The binder covers a surface of helices and adjoining loops on a helicase associated domain-containing protein from Brevibacterium. This surface is rich in arginine, with acidic, polar and aromatic side chains alongside. All structures and effects on binding described here are computed, not measured.

Target sequence: MRFAPPYRDPKPKRPTRAERQEDNLLERLASLEGYFHQHGHVNVPQVKGTAEWPAAGHWIARLRSNYRRGTLPPAVVREAERMNICWNPGPGKRAW

Starting minibinder, 83 residues: SLLGKGYYTDEQVLNLPLEIILTFEDGSTKTFTTMREFAKYADETGEDKDKVMDNVHIMLYQGEPEKTVPLQDDDTVTIRIIQ

The predicted pose of the binder on its target:
């Protein structure tokens, strides 16, 4: 009987399209941890980004749009909520 | 030239004439002429369209005419804003 080879970590399986999309969203949220630490939330204004968080306001607006369409993975929704996102940041009106 | 002239909406960026060259790990490429064309491909394949979109926004208000951006799986994208 031959000896089994020494254990090695299995080669990573190529991620599916859905796994790639989820990983991208989670990675982008992770890039906002500094903003979250400084402000207590990730509701970055849509105006000009800073060198520190460039384009973050545009991205958060896109995340909200995808939330409204129901297309966000549950893990992404949970993480954004942990970071105190406001899904409906209207100007004090009930309707959007 | 649109470089350095202010903020643009996502819709303006989607329609901006530009050159996007996606280079795969094996060195093969695909070329796109608008952000909307790239975004459609990215929706079908899982490429990170948001990262590319965000970098176009950055290029526009910093005045950067060409930029190479790393993506997943050792893919890269080179973005050139057409003047």
């Amino acid at each position: 009987m031959r000896f089994a080879p020494p254990y090695r970590d299995p080669k990573p399986k190529r991620p599916t399209r859905a796994e790639r999309q989820e990983d991208n969203l989670l990675e982008r949220l992770a890039s906002l941890e500094g903003y979250f630490h400084q402000h207590g939330h990730v509701n970055v204004p849509q105006v000009k980004g800073t060198a520190e968080w460039p384009a973050a306001g545009h991205w958060i607006a896109r995340l909200r749009s995808n939330y409204r369409r129901g297309t966000l993975p549950p893990a992404v929704v949970r993480e954004a909520e942990r970071m105190n996102i406001c899904w409906n940041p209207g100007p004090g009106k009930r309707a959007w | 030239s649109l470089l350095g002239k202010g903020y643009y909406t996502d819709e303006q960026v989607l329609n901006l004439p530009l050159e996007i060259i996606l280079t795969f790990e094996d060195g093969s490429t695909k070329t796109f002429t608008t952000m909307r064309e790239f975004a459609k491909y990215a929706d079908e394949t899982g490429e990170d369209k948001d990262k590319v979109m965000d970098n176009v926004h950055i290029m526009l208000y910093q005045g950067e005419p060409e930029k190479t951006v790393p993506l997943q799986d050792d893919d890269t994208v080179t973005i050139r804003i057409i003047q």

Each variant is built on and compared with the incumbent, the best design so far. Its edits are discarded unless it becomes the new incumbent.

## Variant 1

Our model suggests that M53Q/Q72R greatly enhances recognition of the target. On binder strand 3, Gln72 hydrogen-bonds to target Arg20 and Asn24, whereas Arg72 lies against target Asp23 and forms a salt bridge with Glu27. On binder helix 3, Gln53 packs against target Arg62, which methionine only grazes. The binder's Gly46 backbone also gains a hydrogen bond to target Asn24. Charge pairing plausibly helps, though neither edit is isolated. This variant becomes the incumbent.

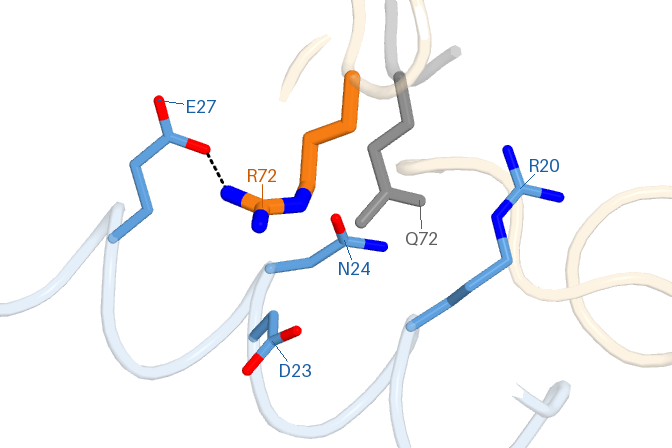
Q72R beside target Arg20, Asp23, Asn24 and Glu27, with the old side chain gray, the new one orange and target residues blue. In every panel, a dashed line is a polar contact in that particular model; the text goes by what most predictions agree on, which may be fewer bonds.

## Variant 2

When G46V/D48N is introduced, the predicted complex is much weaker, with no reliable pose. In the incumbent, both binder loop residues meet target Asn24, Gly46 through its backbone and Asp48 by packing. Branched valine may not tolerate the backbone shape that glycine allows.

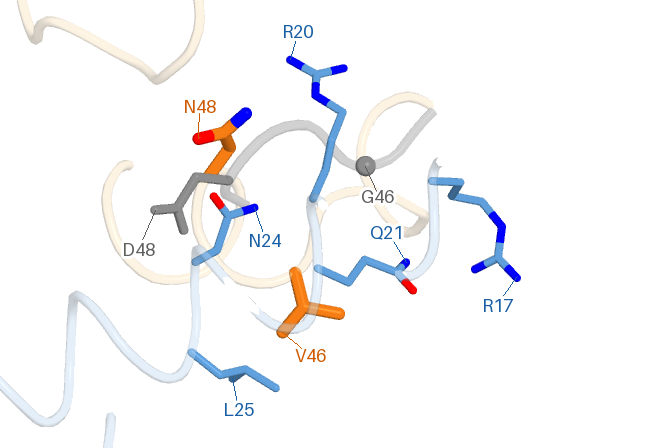
G46V/D48N laid onto the incumbent's pose, near target Arg20, Gln21 and Asn24.

## Variant 3

D50E/R72N is predicted to be highly unfavorable for binding, and the model finds no convincing placement. Binder Asp50, on helix 3, hydrogen-bonds to target Trp59 and pairs with Arg62. Glutamate keeps the charge but may overreach, while asparagine at 72 lacks the charge that pairs with target Glu27.

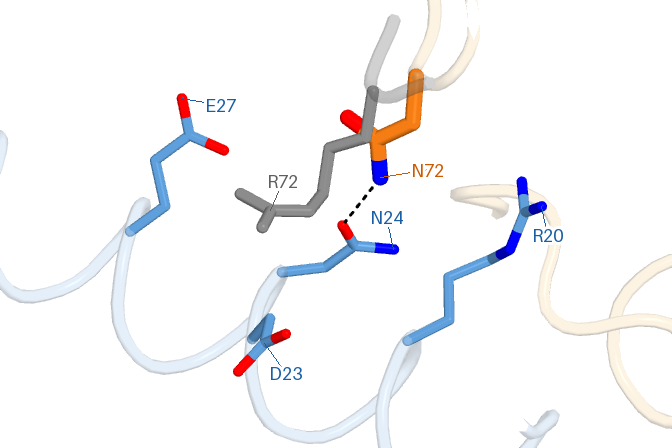
R72N with target Arg20, Asp23, Asn24 and Glu27.

## Variant 4

After D50H/H57Q, modelled binding deteriorates sharply and the pose becomes uncertain. The edits remove the binder carboxylate that engages target Trp59 and Arg62, and the helix 3 ring that rests on target His58. Either loss could be responsible.

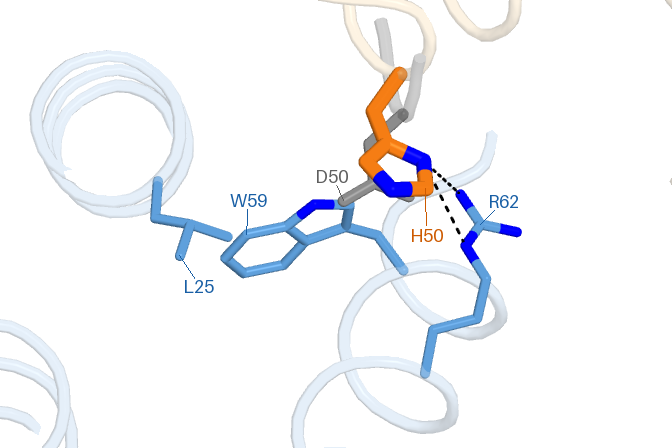
D50H with target Leu25, Trp59 and Arg62.

## Variant 5

Once D48H/H57L is made, the predicted interaction is severely undermined, leaving no dependable pose. Histidine is bulkier than binder Asp48, which sits against target Asn24, and leucine may be a poor substitute for the flat ring facing target His58.

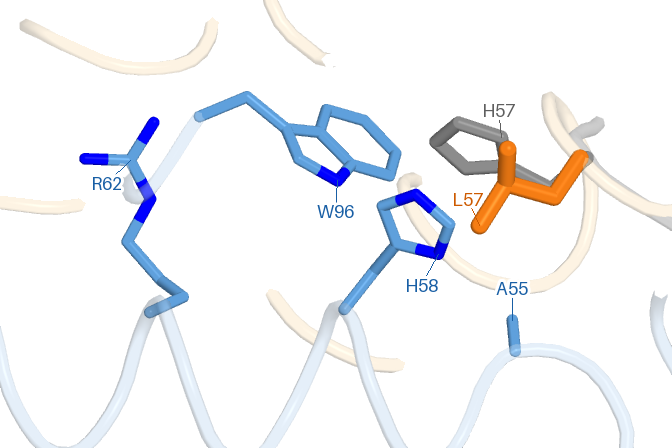
H57L with target Ala55, His58, Arg62 and Trp96.

## Variant 6

The Y7V/E44G variant is expected to bind far less tightly than the incumbent. No trustworthy pose emerges. Tyr7, in a binder loop, hydrogen-bonds to target Gln46 and packs against it, Val47 and His58, a span probably beyond valine. Binder Glu44 only brushes target Arg17, but glycine there could loosen helix 2.

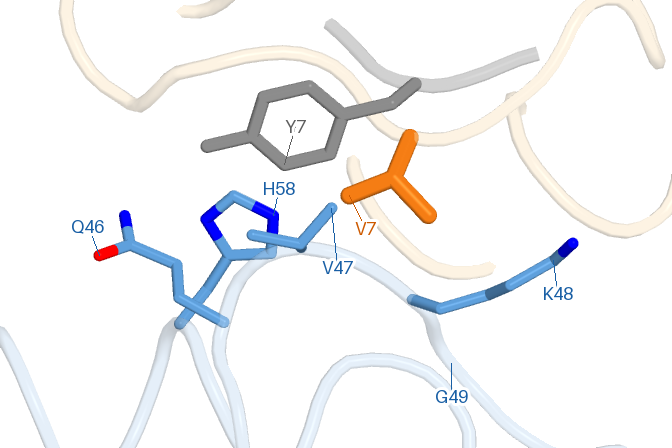
Y7V with target Gln46, Val47, Lys48 and His58.

## Variant 7

Our model suggests that E44A/E47P strongly hinders recognition, and it cannot place the binder with confidence. Binder Glu44 contributes little direct contact, but Glu47 forms a salt bridge with target Arg20. Proline removes that charge and may distort the binder loop.

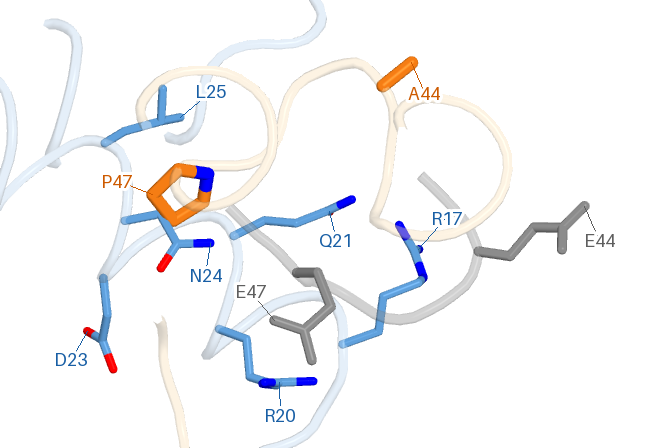
E44A/E47P laid onto the incumbent's pose, near target Arg17, Arg20 and Asn24.

## Variant 8

When K40A/D43N is introduced, the predicted complex is tighter. Both edits lie on binder helix 2, where position 40 makes no lasting contact and position 43 skims target Arg17 and Gln21, before and after. Elsewhere, binder Tyr61 gains packing against target Lys48, while the binder's Tyr8 backbone loses a hydrogen bond to target His58. Contacts at the edited sites do not explain the gain. This variant becomes the incumbent.

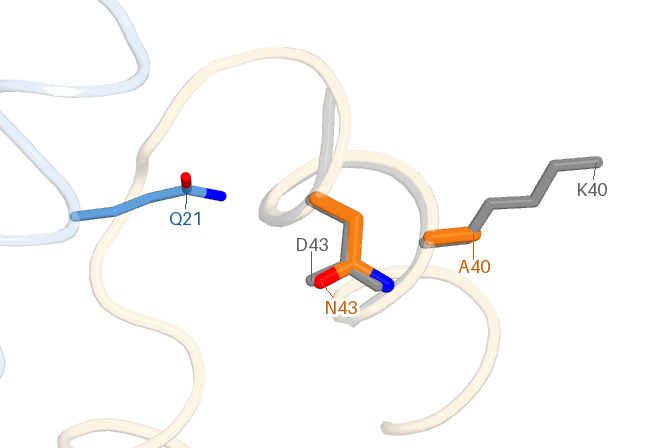
K40A/D43N with target Gln21.

## Variant 9

H57Y/R72P is computed to be very unfavorable for binding. Binder Tyr57 keeps the packing on target His58. Pro72, however, scarcely reaches target Asn24, whereas arginine hydrogen-bonds to it and to the Asp23 backbone and pairs with Glu27. Losing that network is the likelier cause, and proline also suits strands poorly.

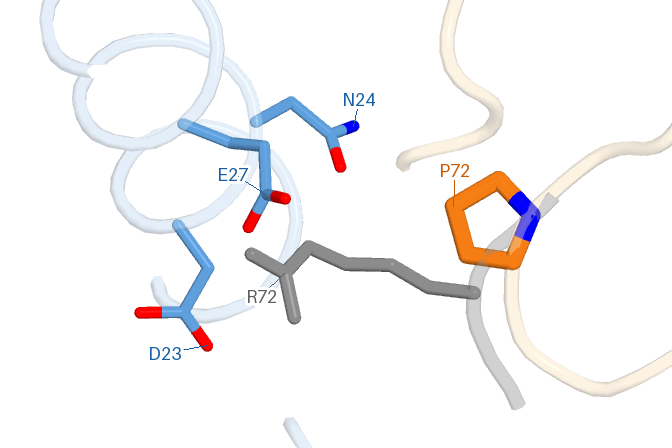
R72P with target Asp23, Asn24 and Glu27.

## Variant 10

Predicted binding falls steeply after D10E/Y61L, with no well-defined pose. Binder Asp10, on helix 1, pairs with target Arg62, and a longer acid may fit less well. Binder Tyr61, on helix 3, hydrogen-bonds to target His58 and the Lys48 backbone, which leucine's side chain cannot do.

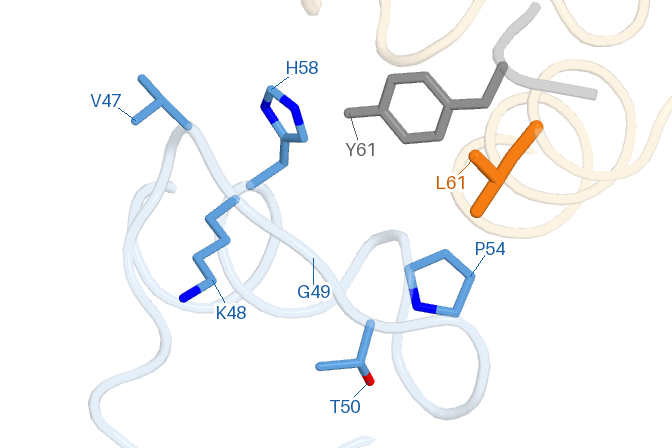
Y61L with target Val47, Lys48, Pro54 and His58.

## Variant 11

Once Q53F/R72D is made, the modelled interaction is badly undermined and the binder's placement is unresolved. Aspartate at 72 would face the target's acidic Asp23 and Glu27, probably turning attraction into repulsion. Phenylalanine adds bulk where binder Gln53 meets target Arg62.

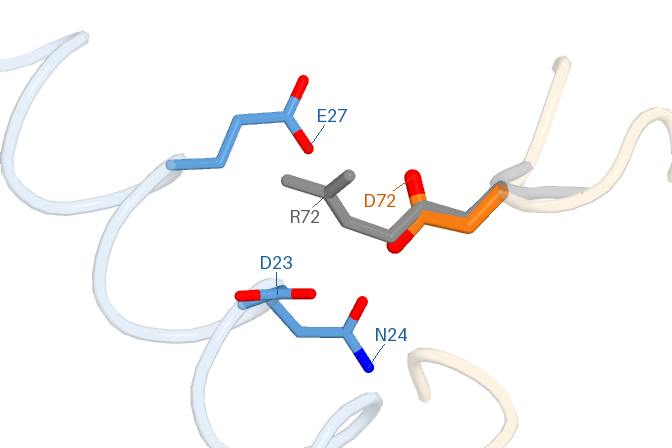
R72D laid onto the incumbent's pose, near target Asp23, Asn24 and Glu27.

## Variant 12

The N43L/I58V variant is predicted to bind much less tightly than the incumbent. Binder Leu43 gains a backbone hydrogen bond to target Arg17, and Val58 still touches target Pro54, as isoleucine does. However, binder Tyr61 loses its packing on target Lys48, and binder Lys49 approaches the like-charged target Arg62. These indirect changes may contribute, but the size of the loss is not readily explained.

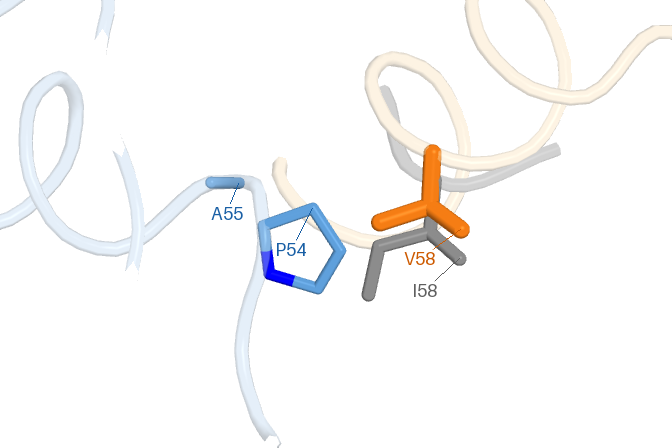
I58V with target Pro54 and Ala55.

## Variant 13

Our model suggests that Y7G/Q53Y greatly hinders recognition. The binder adopts a different pose. Gly7 retains none of tyrosine's packing on target Val47 and His58, and binder Tyr53 lies against target Arg94 and Trp96 instead of Arg62. A lost anchor, added bulk or both could drive the move.

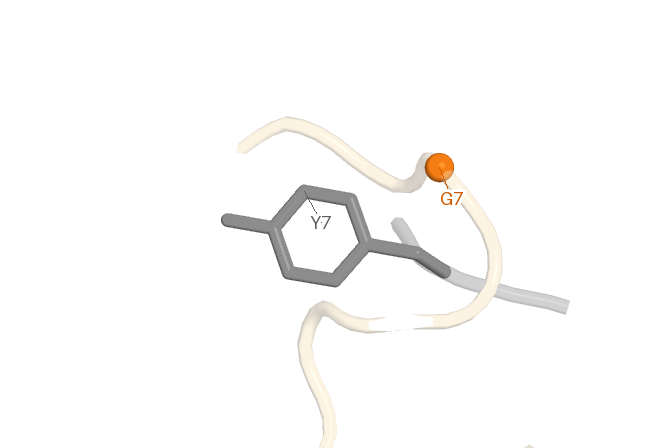
Y7G, with the incumbent laid onto the new pose and no target residue close enough to draw.

## Variant 14

With Y7D/D48L, the computed complex is far weaker and the pose shifts. Binder Asp7 trades target Val47 and His58 for packing and a hydrogen bond to the target's Lys48 backbone. Binder Leu48 loses contact with target Asn24, and the backbone hydrogen bonds from binder Thr45 and Gly46 to target Arg20 and Asn24 disappear. Removing the like-charge pairing of binder Asp48 with target Glu27 evidently does not compensate.

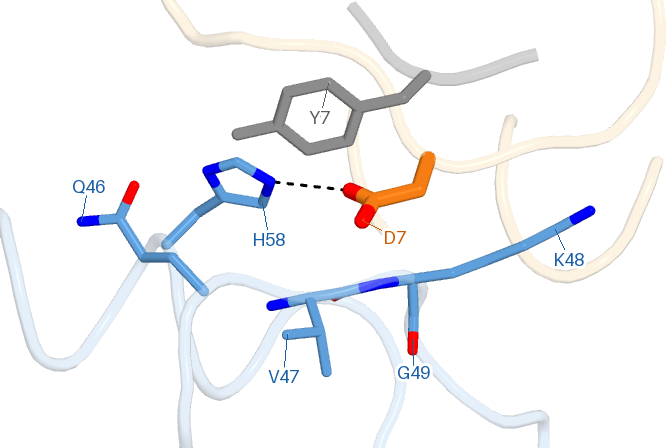
Y7D with target Val47, Lys48 and His58.

## Variant 15

Y61V/D75F is predicted to be unfavorable for binding. Binder Val61 gives up tyrosine's contacts with target Lys48 and His58, and Phe75, on strand 4, loses aspartate's salt bridge to target Arg20. The salt bridges from binder Glu47 to target Arg20 and from binder Arg72 to target Glu27 also break. New hydrogen bonds from the backbone of binder Tyr8 and Asn43 appear insufficient to offset this.

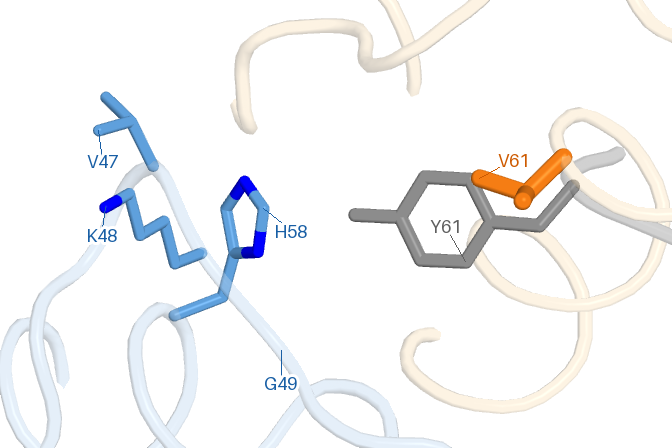
Y61V with target Val47, Lys48, Gly49 and His58.

## Variant 16

Modelled binding deteriorates greatly after Q53M/R72Q, which restores both starting residues. Binder Met53 still packs on target Arg62, but Gln72 leaves target Asp23, Asn24 and Glu27 and only grazes Arg20. Binder Asp50 also loses its hydrogen bond to target Trp59, and Asp75 its salt bridge to target Arg20. The reversal supports the Gln53/Arg72 pair, with the contacts pointing mainly to arginine.

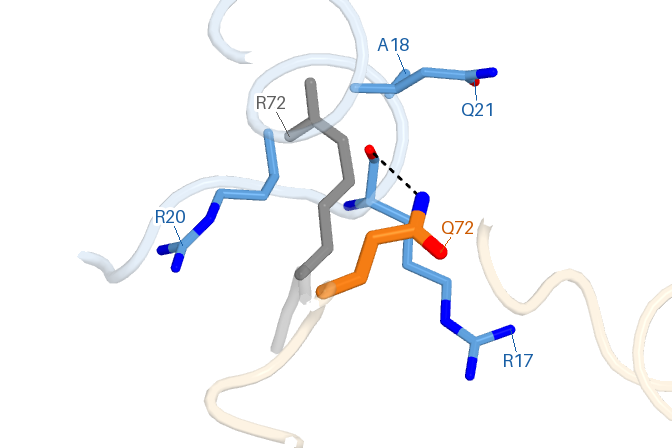
R72Q, with the incumbent laid onto the new pose, near target Arg17, Arg20 and Gln21.

## Variant 17

Once H57Y/R72K is made, the predicted interaction is weakened. Binder Tyr57 packs on target Ala55 as well as His58. Lys72 keeps the bonds to target Asn24 and Glu27 but loses Asp23, and binder Asp75 parts from target Arg20. The loss is smaller than with H57Y/R72P, suggesting that lysine preserves part of arginine's role.

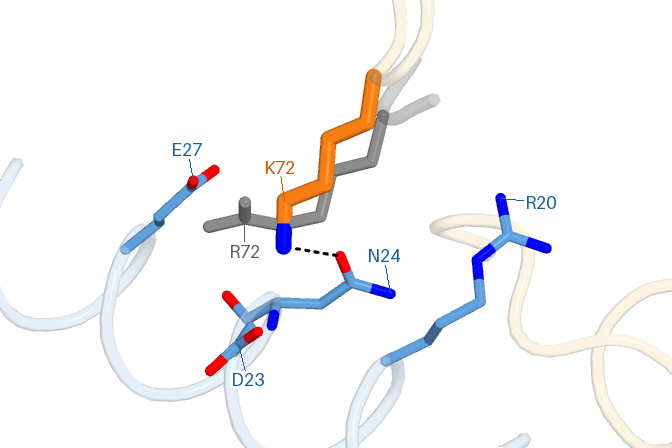
R72K with target Arg20, Asp23, Asn24 and Glu27.

## Variant 18

The G46P/H57T variant is expected to bind far less tightly than the incumbent, and no credible pose is found. Proline may disturb the binder backbone that hydrogen-bonds to target Asn24, while threonine offers target His58 less surface than histidine does.

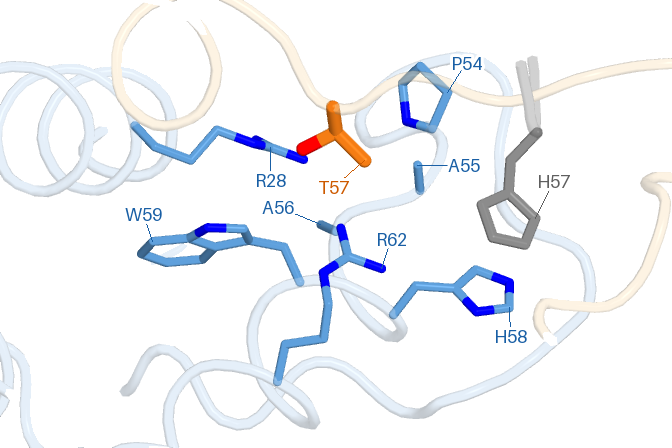
G46P/H57T laid onto the incumbent's pose, showing position 57 near target Ala55, His58 and Arg62.

## Final design and target preferences

The best design is variant 8, which carries K40A/D43N/M53Q/Q72R. It has a confidently modelled interface and is predicted to bind far better than the starting design.

Final sequence: SLLGKGYYTDEQVLNLPLEIILTFEDGSTKTFTTMREFAAYANETGEDKDKVQDNVHIMLYQGEPEKTVPLRDDDTVTIRIIQ

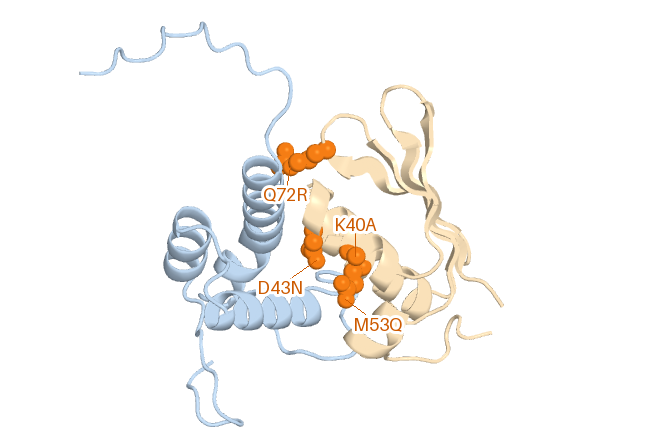
The final complex, with the target pale blue, the binder pale orange and side chains that differ from the start as orange spheres.

Because every variant pairs two edits, preferences at single positions remain inferences. The predictions favor acidic binder residues facing the target's arginines: Asp10, Asp50 and Asp54 at Arg62, Asp54 also at Arg28, and Glu47, Asp73 and Asp75 at Arg20. Opposite target Asp23, Asn24 and Glu27, they favor a long, positive hydrogen-bond donor at binder position 72, best supplied by arginine.

Binder Tyr7, His57 and Tyr61 provide rings around target Val47, Lys48 and His58, while binder Ile58 covers target Pro54 and binder Gln53 meets target Arg62. Binder Gly46 and Asp48 hold a loop against target Asn24. Ala40 and Asn43 are favored together, for reasons that remain unclear.

The predictions argue against shrinking either tyrosine, placing aromatics at 53, making 72 neutral or acidic, or putting proline or added bulk into the loop at 46 to 48. Even lengthening Asp10 or Asp50 to glutamate warrants caution, since both edits occur in variants with much weaker predicted binding.